# Shaping an antibody against a Rhodococcus ANTAR domain-containing protein

The surface this antibody Fv covers is a patch of helices and loops, mixing hydrophobic and charged side chains, on an ANTAR domain-containing protein from Rhodococcus. All structures and binding effects here are model predictions, not experimental findings.

Target: MTIEAHRDTRATRHLSALDAAIQILITARGSSYSADQAFDELLDSSMRHQVDVGDLAEALADLADGMHPDADDHRRARDVATREWGALLPGDTG

Starting design: VH: QVQLQQSGPELVRPGVSVKISCKGSGYTFTNSHDHWVKQSHAESLEWIGVINHKNGTTNYNQKFKDKATMTVDISSSTAYLELARLTSEDSAIYYCARFEFGEGFRFYWGQGTLVTVSS VL: DIVMTQTPKFLLVSAGDKVTITCKASQSIIFILTWYQQKPGQSPKLLIYYSSRRYTGVPDRFTGSGYGTDFTFTISTVQAEDLAVYFCQQMYSILVTFGGGTKVEIK

Folding the sequences together gives this model.
């Protein structure tokens, strides 16, 4: 039984992921980069790469944590996040 | 200071194709993407799709994927919507709308292109 | 597709009245909702983005609020120049959808 299934709706996960992704971008791009600019960047990337913005935010958060989820869903979002922000973030083991 | 200028009205017969242009001004064309929207009447906006200006990547509303083809010409800062095999149901005003990343949220609309399909 | 149900479809009001328009999304779009104004013979114009943020130059009488599935657009004191059709739009999904529009007329 997953208790997470009762508390983690897609939209709730996306909101948490958006908050995390915004902070990751602010941290990586410097103190003059605003939360609004970070969200605009996420939405722009979403539309350019045709990936829902919440999925993209989750992928960015995972990339920043060094997480590589095995689920086949959202592989496109993970590939986009790596392409867009892989070089911006500290490297992982490699 | 982005301005979107669309091509003029089209009066065409059924079965013909039409190609609408949307010319952006300013220096940010490749950092943006255009949405195309159909307005059949005052209270009916339908999203046709979006095209990335940098690499031409497209995403279509499934309703329009056999009707519409979106392209871009970077050298002229122009986006195109081609509508194939027109019927009276395609008579509408067609808009381009441009979303830009940068100095805040920017979403601009062209003036619209009236397409009339006469029998 | 995320269906945007916009109500009412028509309002006839007097200058000075408060106008309230609602959009309901068929699933959560968090706050990624935009409001447009389209005056007769004109293209749509952006008023509110991200549910509640006024676009540059938009008067204070226009406000938006909402989160999740239920969104509200308000004109606190309607003026004659506010005669228009108003649309909501979600961009949470890459398959963008619009509400059915609300025609506001001033008597």
């Amino acid at each position: 039984m997953t208790i997470e299934a009762h508390r983690d709706t897609r939209a709730t996960r996306h909101l948490s992921a958006l908050d995390a992704a915004i902070q990751i971008l602010i941290t990586a791009r410097g103190s003059s980069y605003s939360a609004d600019q970070a969200f605009d960047e996420l939405l722009d990337s979403s539309m350019r790469h045709q990936v829902d913005v919440g999925d993209l935010a989750e992928a960015l958060a995972d990339l920043a944590d060094g997480m590589h989820p095995d689920a086949d869903d959202h592989r496109r979002a993970r590939d986009v996040a790596t392409r867009e922000w892989g070089a911006l973030l500290p490297g992982d083991t490699g | 200071q982005v301005q979107l200028q669309q091509s003029g009205p089209e009066l065409v017969r059924p079965g013909v194709s039409v190609k609408i242009s949307c010319k952006g001004s300013g220096y940010t064309f490749t950092n943006s993407h255009d949405h195309w929207v159909k307005q059949s009447h005052a209270e009916s906006l339908e999203w046709i799709g979006v095209i990335n200006h940098k690499n031409g990547t497209t995403n279509y509303n499934q309703k329009f994927k056999d009707k519409a083809t979106m392209t871009v010409d970077i050298s002229s800062s122009t986006a195109y919507l081609e509508l194939a095999r027109l019927t009276s149901e395609d008579s509408a005003i067609y808009y381009c709308a441009r979303f830009e990343f940068g100095e805040g949220f920017r979403f601009y609309w062209g003036q619209g292109t009236l397409v009339t399909v006469s029998s | 597709d995320i269906v945007m149900t916009q109500t009412p479809k028509f309002l006839l009001v007097s200058a000075g009245d408060k106008v309230t328009i609602t959009c309901k999304a068929s699933q959560s779009i968090i706050f990624i909702l935009t409001w447009y104004q389209q005056k007769p013979g004109q293209s749509p114009k952006l008023l509110i983005y991200y549910s509640s943020r006024r676009y540059t130059g938009v008067p204070d009488r226009f406000t938006g609020s909402g989160y999740g599935t239920d969104f509200t657009f308000t004109i606190s004191t309607v003026q004659a120049e506010d005669l228009a059709v108003y649309f909501c739009q979600q961009m949470y999904s890459i398959l963008v959808t619009f509400g059915g529009g609300t025609k506001v007329e001033i008597k």

Binder residues carry H: (heavy chain) or L: (light chain), while target residues have no prefix. Numbering is sequential along each chain.

## Candidate 1

Q: Does T to Y at position H:57 make a stronger or weaker binder than the starting design?

A: Much weaker, by prediction. This CDR-H2 threonine only grazes Q50. With tyrosine the model cannot place the binder reliably, so contacts offer no explanation.

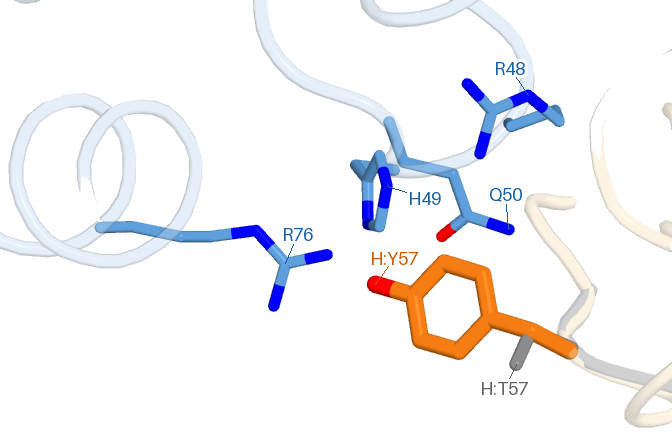
T to Y at H:57, overlaid on the earlier pose near R48, H49, Q50 and R76, with the old side chain gray, the new orange and the target blue. In every panel, a dashed line is a polar contact in that particular model; the text follows the consensus of the predictions, so the two can differ.

## Candidate 2

Q: In the model, does Y to R at position L:92 tighten or loosen the complex?

A: It loosens it greatly. The CDR-L3 tyrosine rests against H14 and hydrogen-bonds to it. Arginine yields no dependable structure, perhaps because a flexible cation replaces the ring poorly.

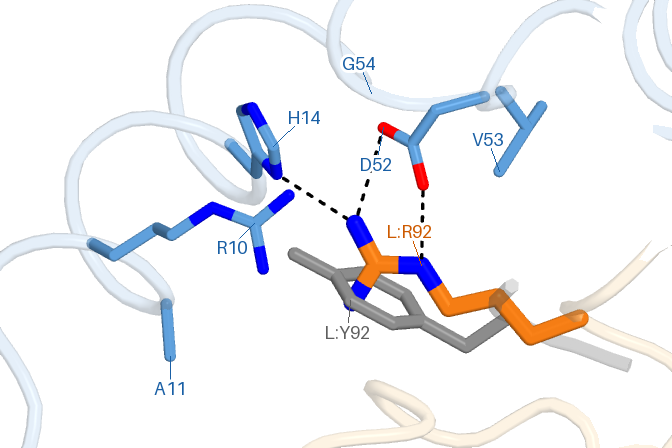
Y to R at L:92, near H14, D52, V53 and G54.

## Candidate 3

Q: What happens to binding with V to L at position L:96?

A: Predicted binding improves. Both CDR-L3 side chains merely brush M47, but H:H33 gains a hydrogen bond to D44, suggesting an indirect benefit. The leucine is carried forward.

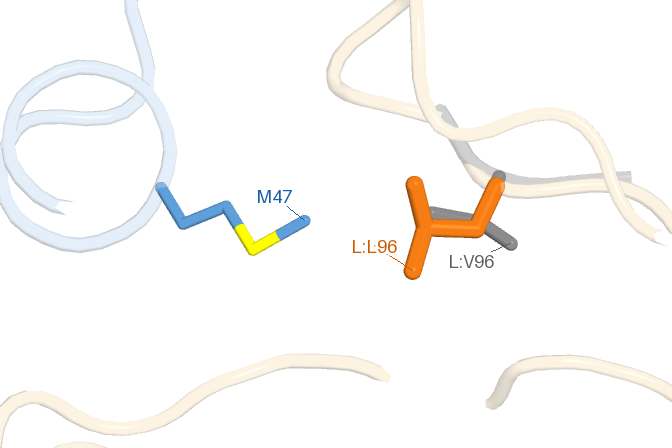
V to L at L:96, beside M47.

## Candidate 4

Q: Do N to M at position H:52, Y to L at L:50 and Y to W at L:92 together make a stronger or weaker binder?

A: A much weaker one is predicted. The binder shifts, H:M52 meets M47 and R48, and L:W92 reaches V53 and G54. However, L:50 loses its L43 contact and D40 hydrogen bond, and L:92 its H14 hydrogen bond. Those losses may matter, but no single substitution can be blamed.

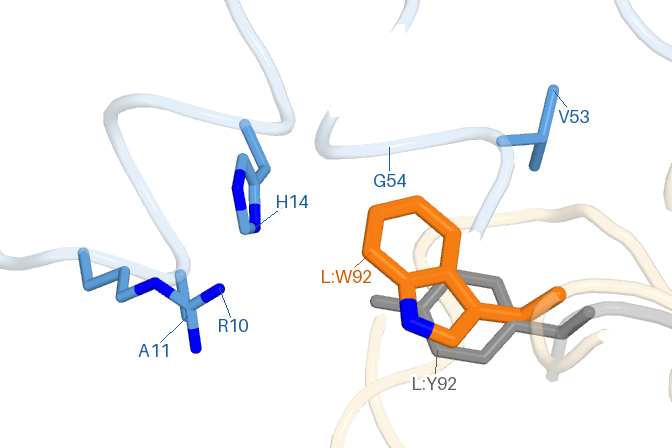
Y to W at L:92, near H14, V53 and G54.

## Candidate 5

Q: Does I to T at position L:94 tighten or loosen the modelled complex?

A: Neither, to any clear degree. Threonine keeps the Q50 contact and the backbone hydrogen bond to D52, and adds contact with V51. A small polar group seems tolerated, but isoleucine stays.

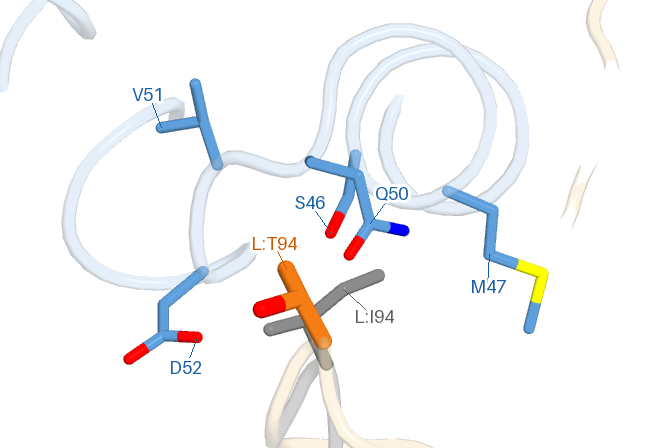
I to T at L:94, beside Q50, V51 and D52.

## Candidate 6

Q: How does binding respond to I to M at position L:32?

A: Predicted binding deteriorates sharply. This CDR-L1 isoleucine lies against F39, and methionine leaves the binder's placement uncertain. A longer, unbranched side chain may fit poorly here.

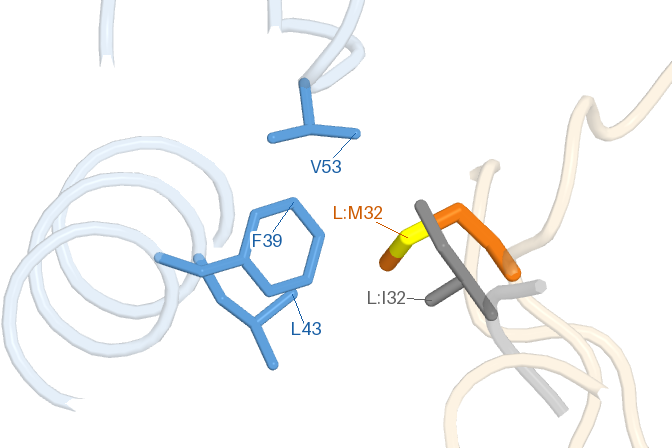
I to M at L:32, near F39, L43 and V53.

## Candidate 7

Q: With I to V at position L:94, is the binder stronger or weaker than the best design so far?

A: Stronger, the model predicts. Valine retains the Q50 and D52 interactions and adds V51. Threonine does the same without benefit, so being both small and nonpolar may be what counts. The valine is kept.

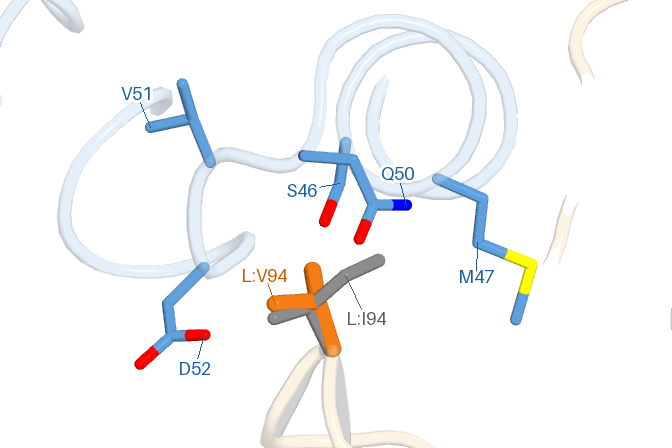
I to V at L:94, beside Q50, V51 and D52.

## Candidate 8

Q: In the model, does V to W at position L:94 tighten or loosen the complex?

A: It loosens it greatly. Tryptophan keeps valine's contacts and adds a hydrogen bond to the Q50 backbone. Other hydrogen bonds appear too, but H:H33 loses M47, H:V50 loses Q50 and L:M91 loses L43. The bulky ring probably disturbs neighboring packing.

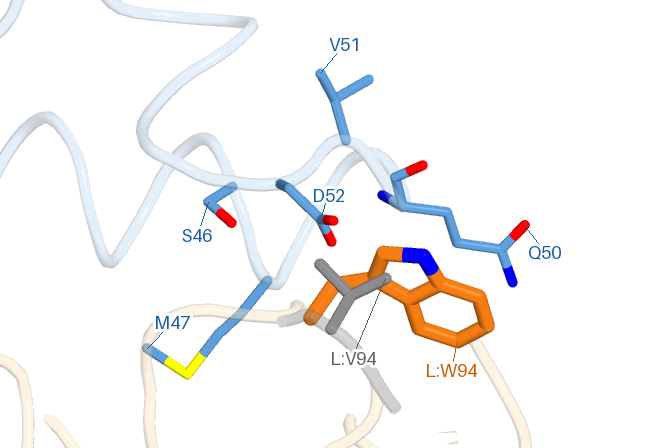
V to W at L:94, among S46, M47, Q50, V51 and D52.

## Candidate 9

Q: What happens to binding with F to M at position H:101?

A: It is predicted to stay level. Both CDR-H3 side chains lie along D40, E41 and D44, so an aromatic ring seems optional. Phenylalanine remains.

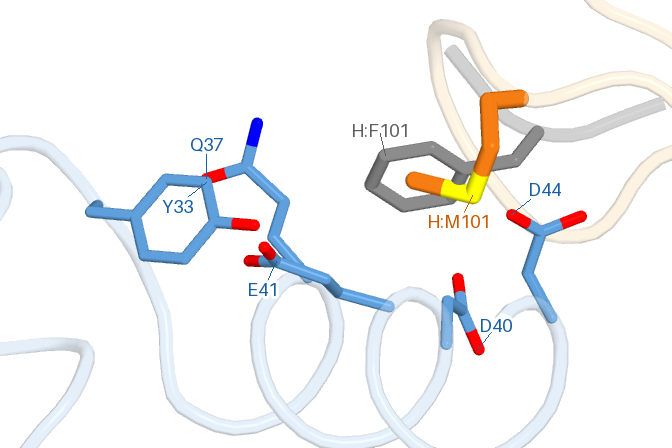
F to M at H:101, near D40, E41 and D44.

## Candidate 10

Q: Does N to L at position H:59 give a stronger or weaker binder?

A: Neither; it is predicted to be about on par. Leucine still touches Q50 but lacks asparagine's hydrogen bond to it. A new one from the H:T57 backbone to Q50 may compensate. Asparagine stays.

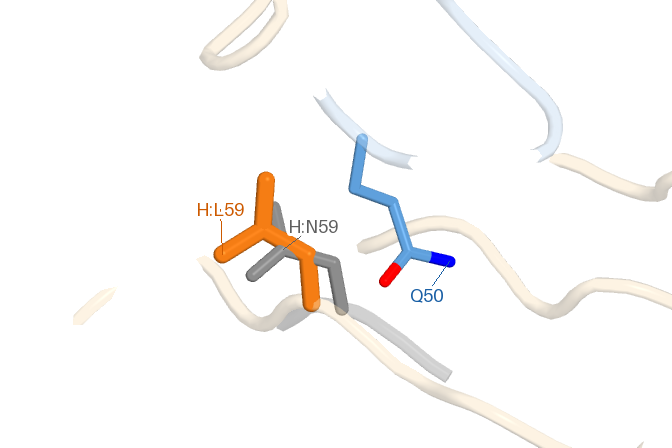
N to L at H:59, beside Q50.

## Candidate 11

Q: Do H to Y at position H:35, R to K at L:53 and S to A at L:93 tighten or loosen the modelled complex?

A: They loosen it greatly. Each position keeps its interaction: contact with M47, a salt bridge to D36 and a light touch on D52, respectively. Elsewhere, H:H33 and H:F99 lose packing against D44, but the cause is unresolved.

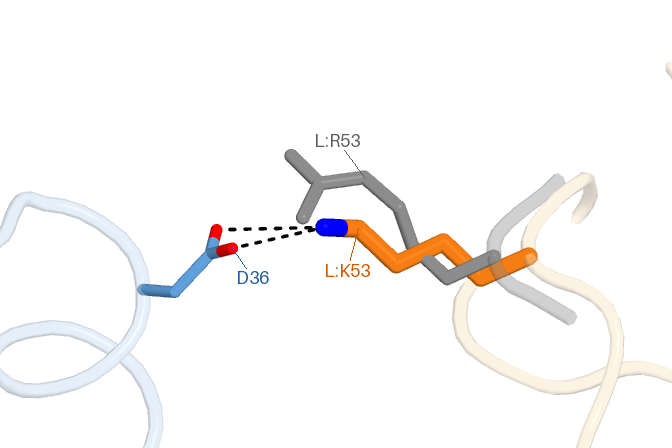
R to K at L:53, beside D36.

## Candidate 12

Q: What does N to H at position H:52 do to binding?

A: Predicted binding deteriorates. Both residues contact R48. Contacts appear at L15, L18 and L43, while others at D44 and Q50 disappear, so the ring may nudge its neighbors unfavorably.

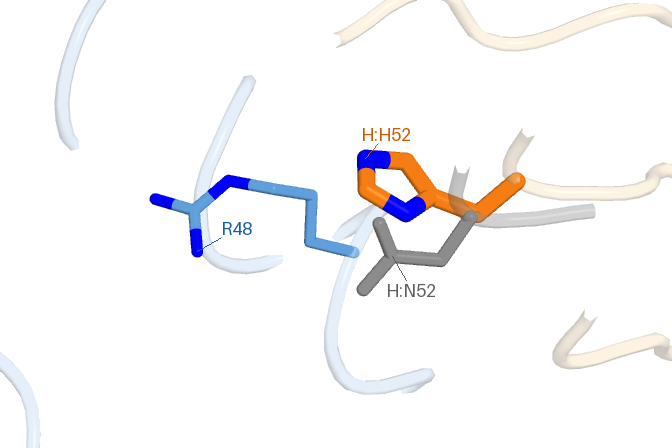
N to H at H:52, beside R48.

## Candidate 13

Q: With G to L at position H:102, I to E at L:30 and I to V at L:32, is the binder stronger or weaker?

A: Stronger, by prediction. H:L102 reaches D44, where glycine had no lasting contact. L:30 trades H14 and L15 for L18 and a hydrogen bond to S16, while L:V32 stays against F39. The binder shifts, bringing H:F101 onto L43 and M47, and L:Y92 onto L18. All three are carried forward, their separate shares untested so far.

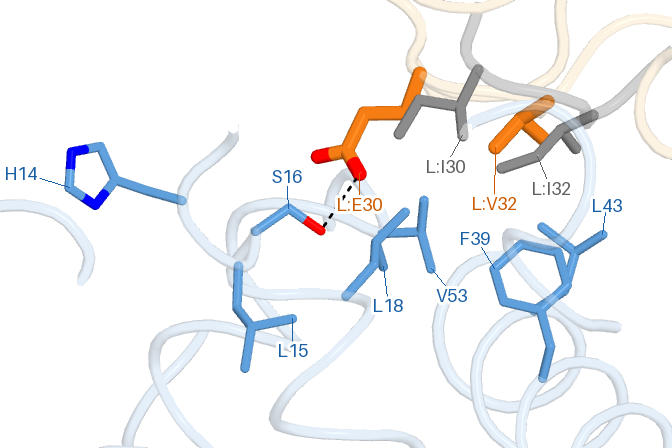
I to E at L:30 and I to V at L:32, near S16, L18 and F39.

## Candidate 14

Q: Does V to I at position L:32 tighten or loosen the modelled complex?

A: It loosens it. Isoleucine still meets F39, but L:Y92 loses L18. This reversal shows that valine contributes in this setting, perhaps by letting the light chain sit closer. Valine stays.

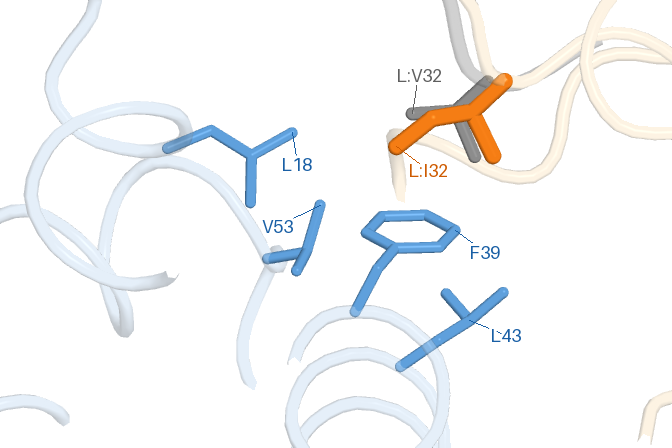
V to I at L:32, near L18, F39, L43 and V53.

## Candidate 15

Q: What happens to binding with H to A at position H:53, S to A at L:51 and L to H at L:95?

A: It is expected to stay level. These positions have no lasting target contact before or after, apart from L:A51 skimming H6, which may explain the indifference. None is kept.

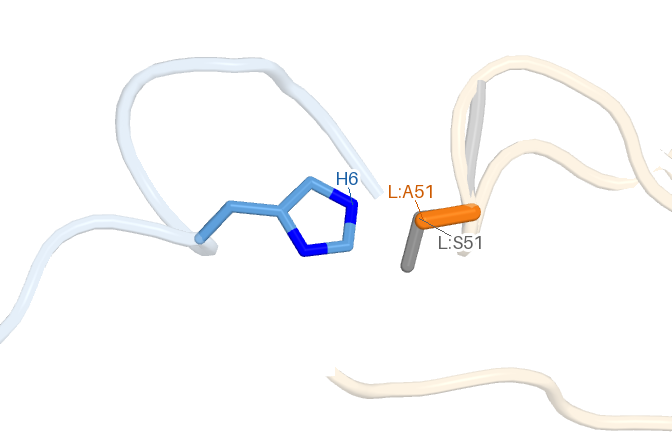
S to A at L:51, near H6.

## Candidate 16

Q: Is the binder stronger or weaker with N to V at position H:59?

A: Much weaker, the model predicts. Valine touches Q50 without a hydrogen bond, the binder moves, and the H:H33–D44 hydrogen bond and L:Y92–L18 contact vanish. Leucine was tolerated in an earlier design, so branching next to the backbone may be the problem.

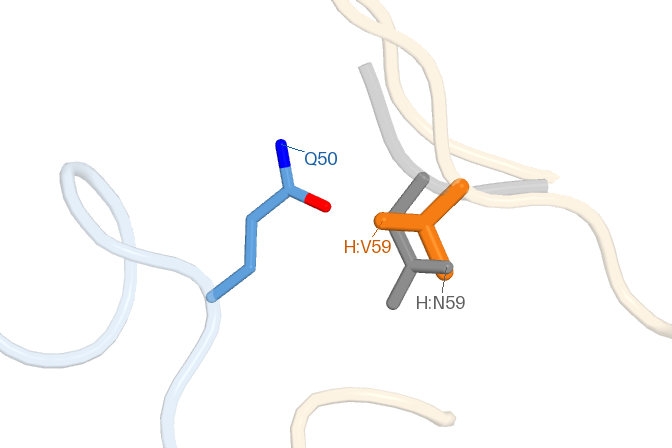
N to V at H:59, beside Q50.

## What this target wants from a binder

Candidate 13 is the overall best and is predicted to bind far better than the starting design. Its changes from the start are H:L102, L:E30, L:V32, L:V94 and L:L96.

Final design: VH: QVQLQQSGPELVRPGVSVKISCKGSGYTFTNSHDHWVKQSHAESLEWIGVINHKNGTTNYNQKFKDKATMTVDISSSTAYLELARLTSEDSAIYYCARFEFLEGFRFYWGQGTLVTVSS VL: DIVMTQTPKFLLVSAGDKVTITCKASQSIEFVLTWYQQKPGQSPKLLIYYSSRRYTGVPDRFTGSGYGTDFTFTISTVQAEDLAVYFCQQMYSVLLTFGGGTKVEIK

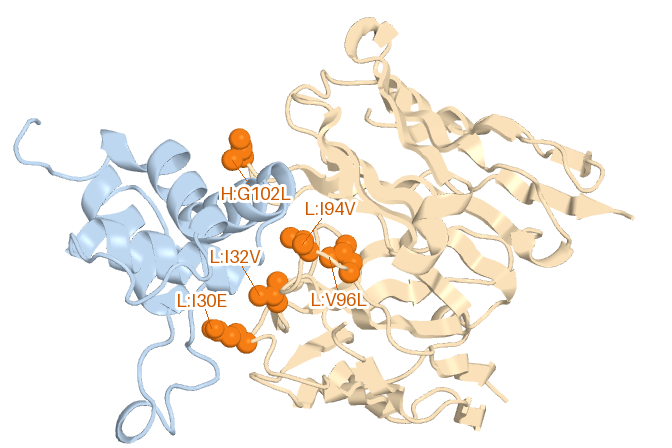
The final complex, with the target pale blue, the binder pale orange and changed side chains as orange spheres.

The predictions favor covering the target's hydrophobic residues with rings and nonpolar side chains: L:F31, L:V32 and L:Y50 on F39, L:Y92 on L18, and H:H33, H:H35, H:F99, H:F101 and L:M91 on M47. Polar partners surround these contacts, with L:R53 at D36, L:Y50 at D40, H:H33 at D44, H:N59 at Q50, L:E30 at S16, and L:S93 and the L:V94 backbone at D52. Many of these were never varied alone.

The predictions also favor compact valines at L:32 and L:94 and leucine at L:96, and they tolerate methionine at H:101. They argue against longer side chains at L:32, tryptophan at L:94, arginine at L:92, tyrosine at H:57, histidine at H:52 and valine at H:59.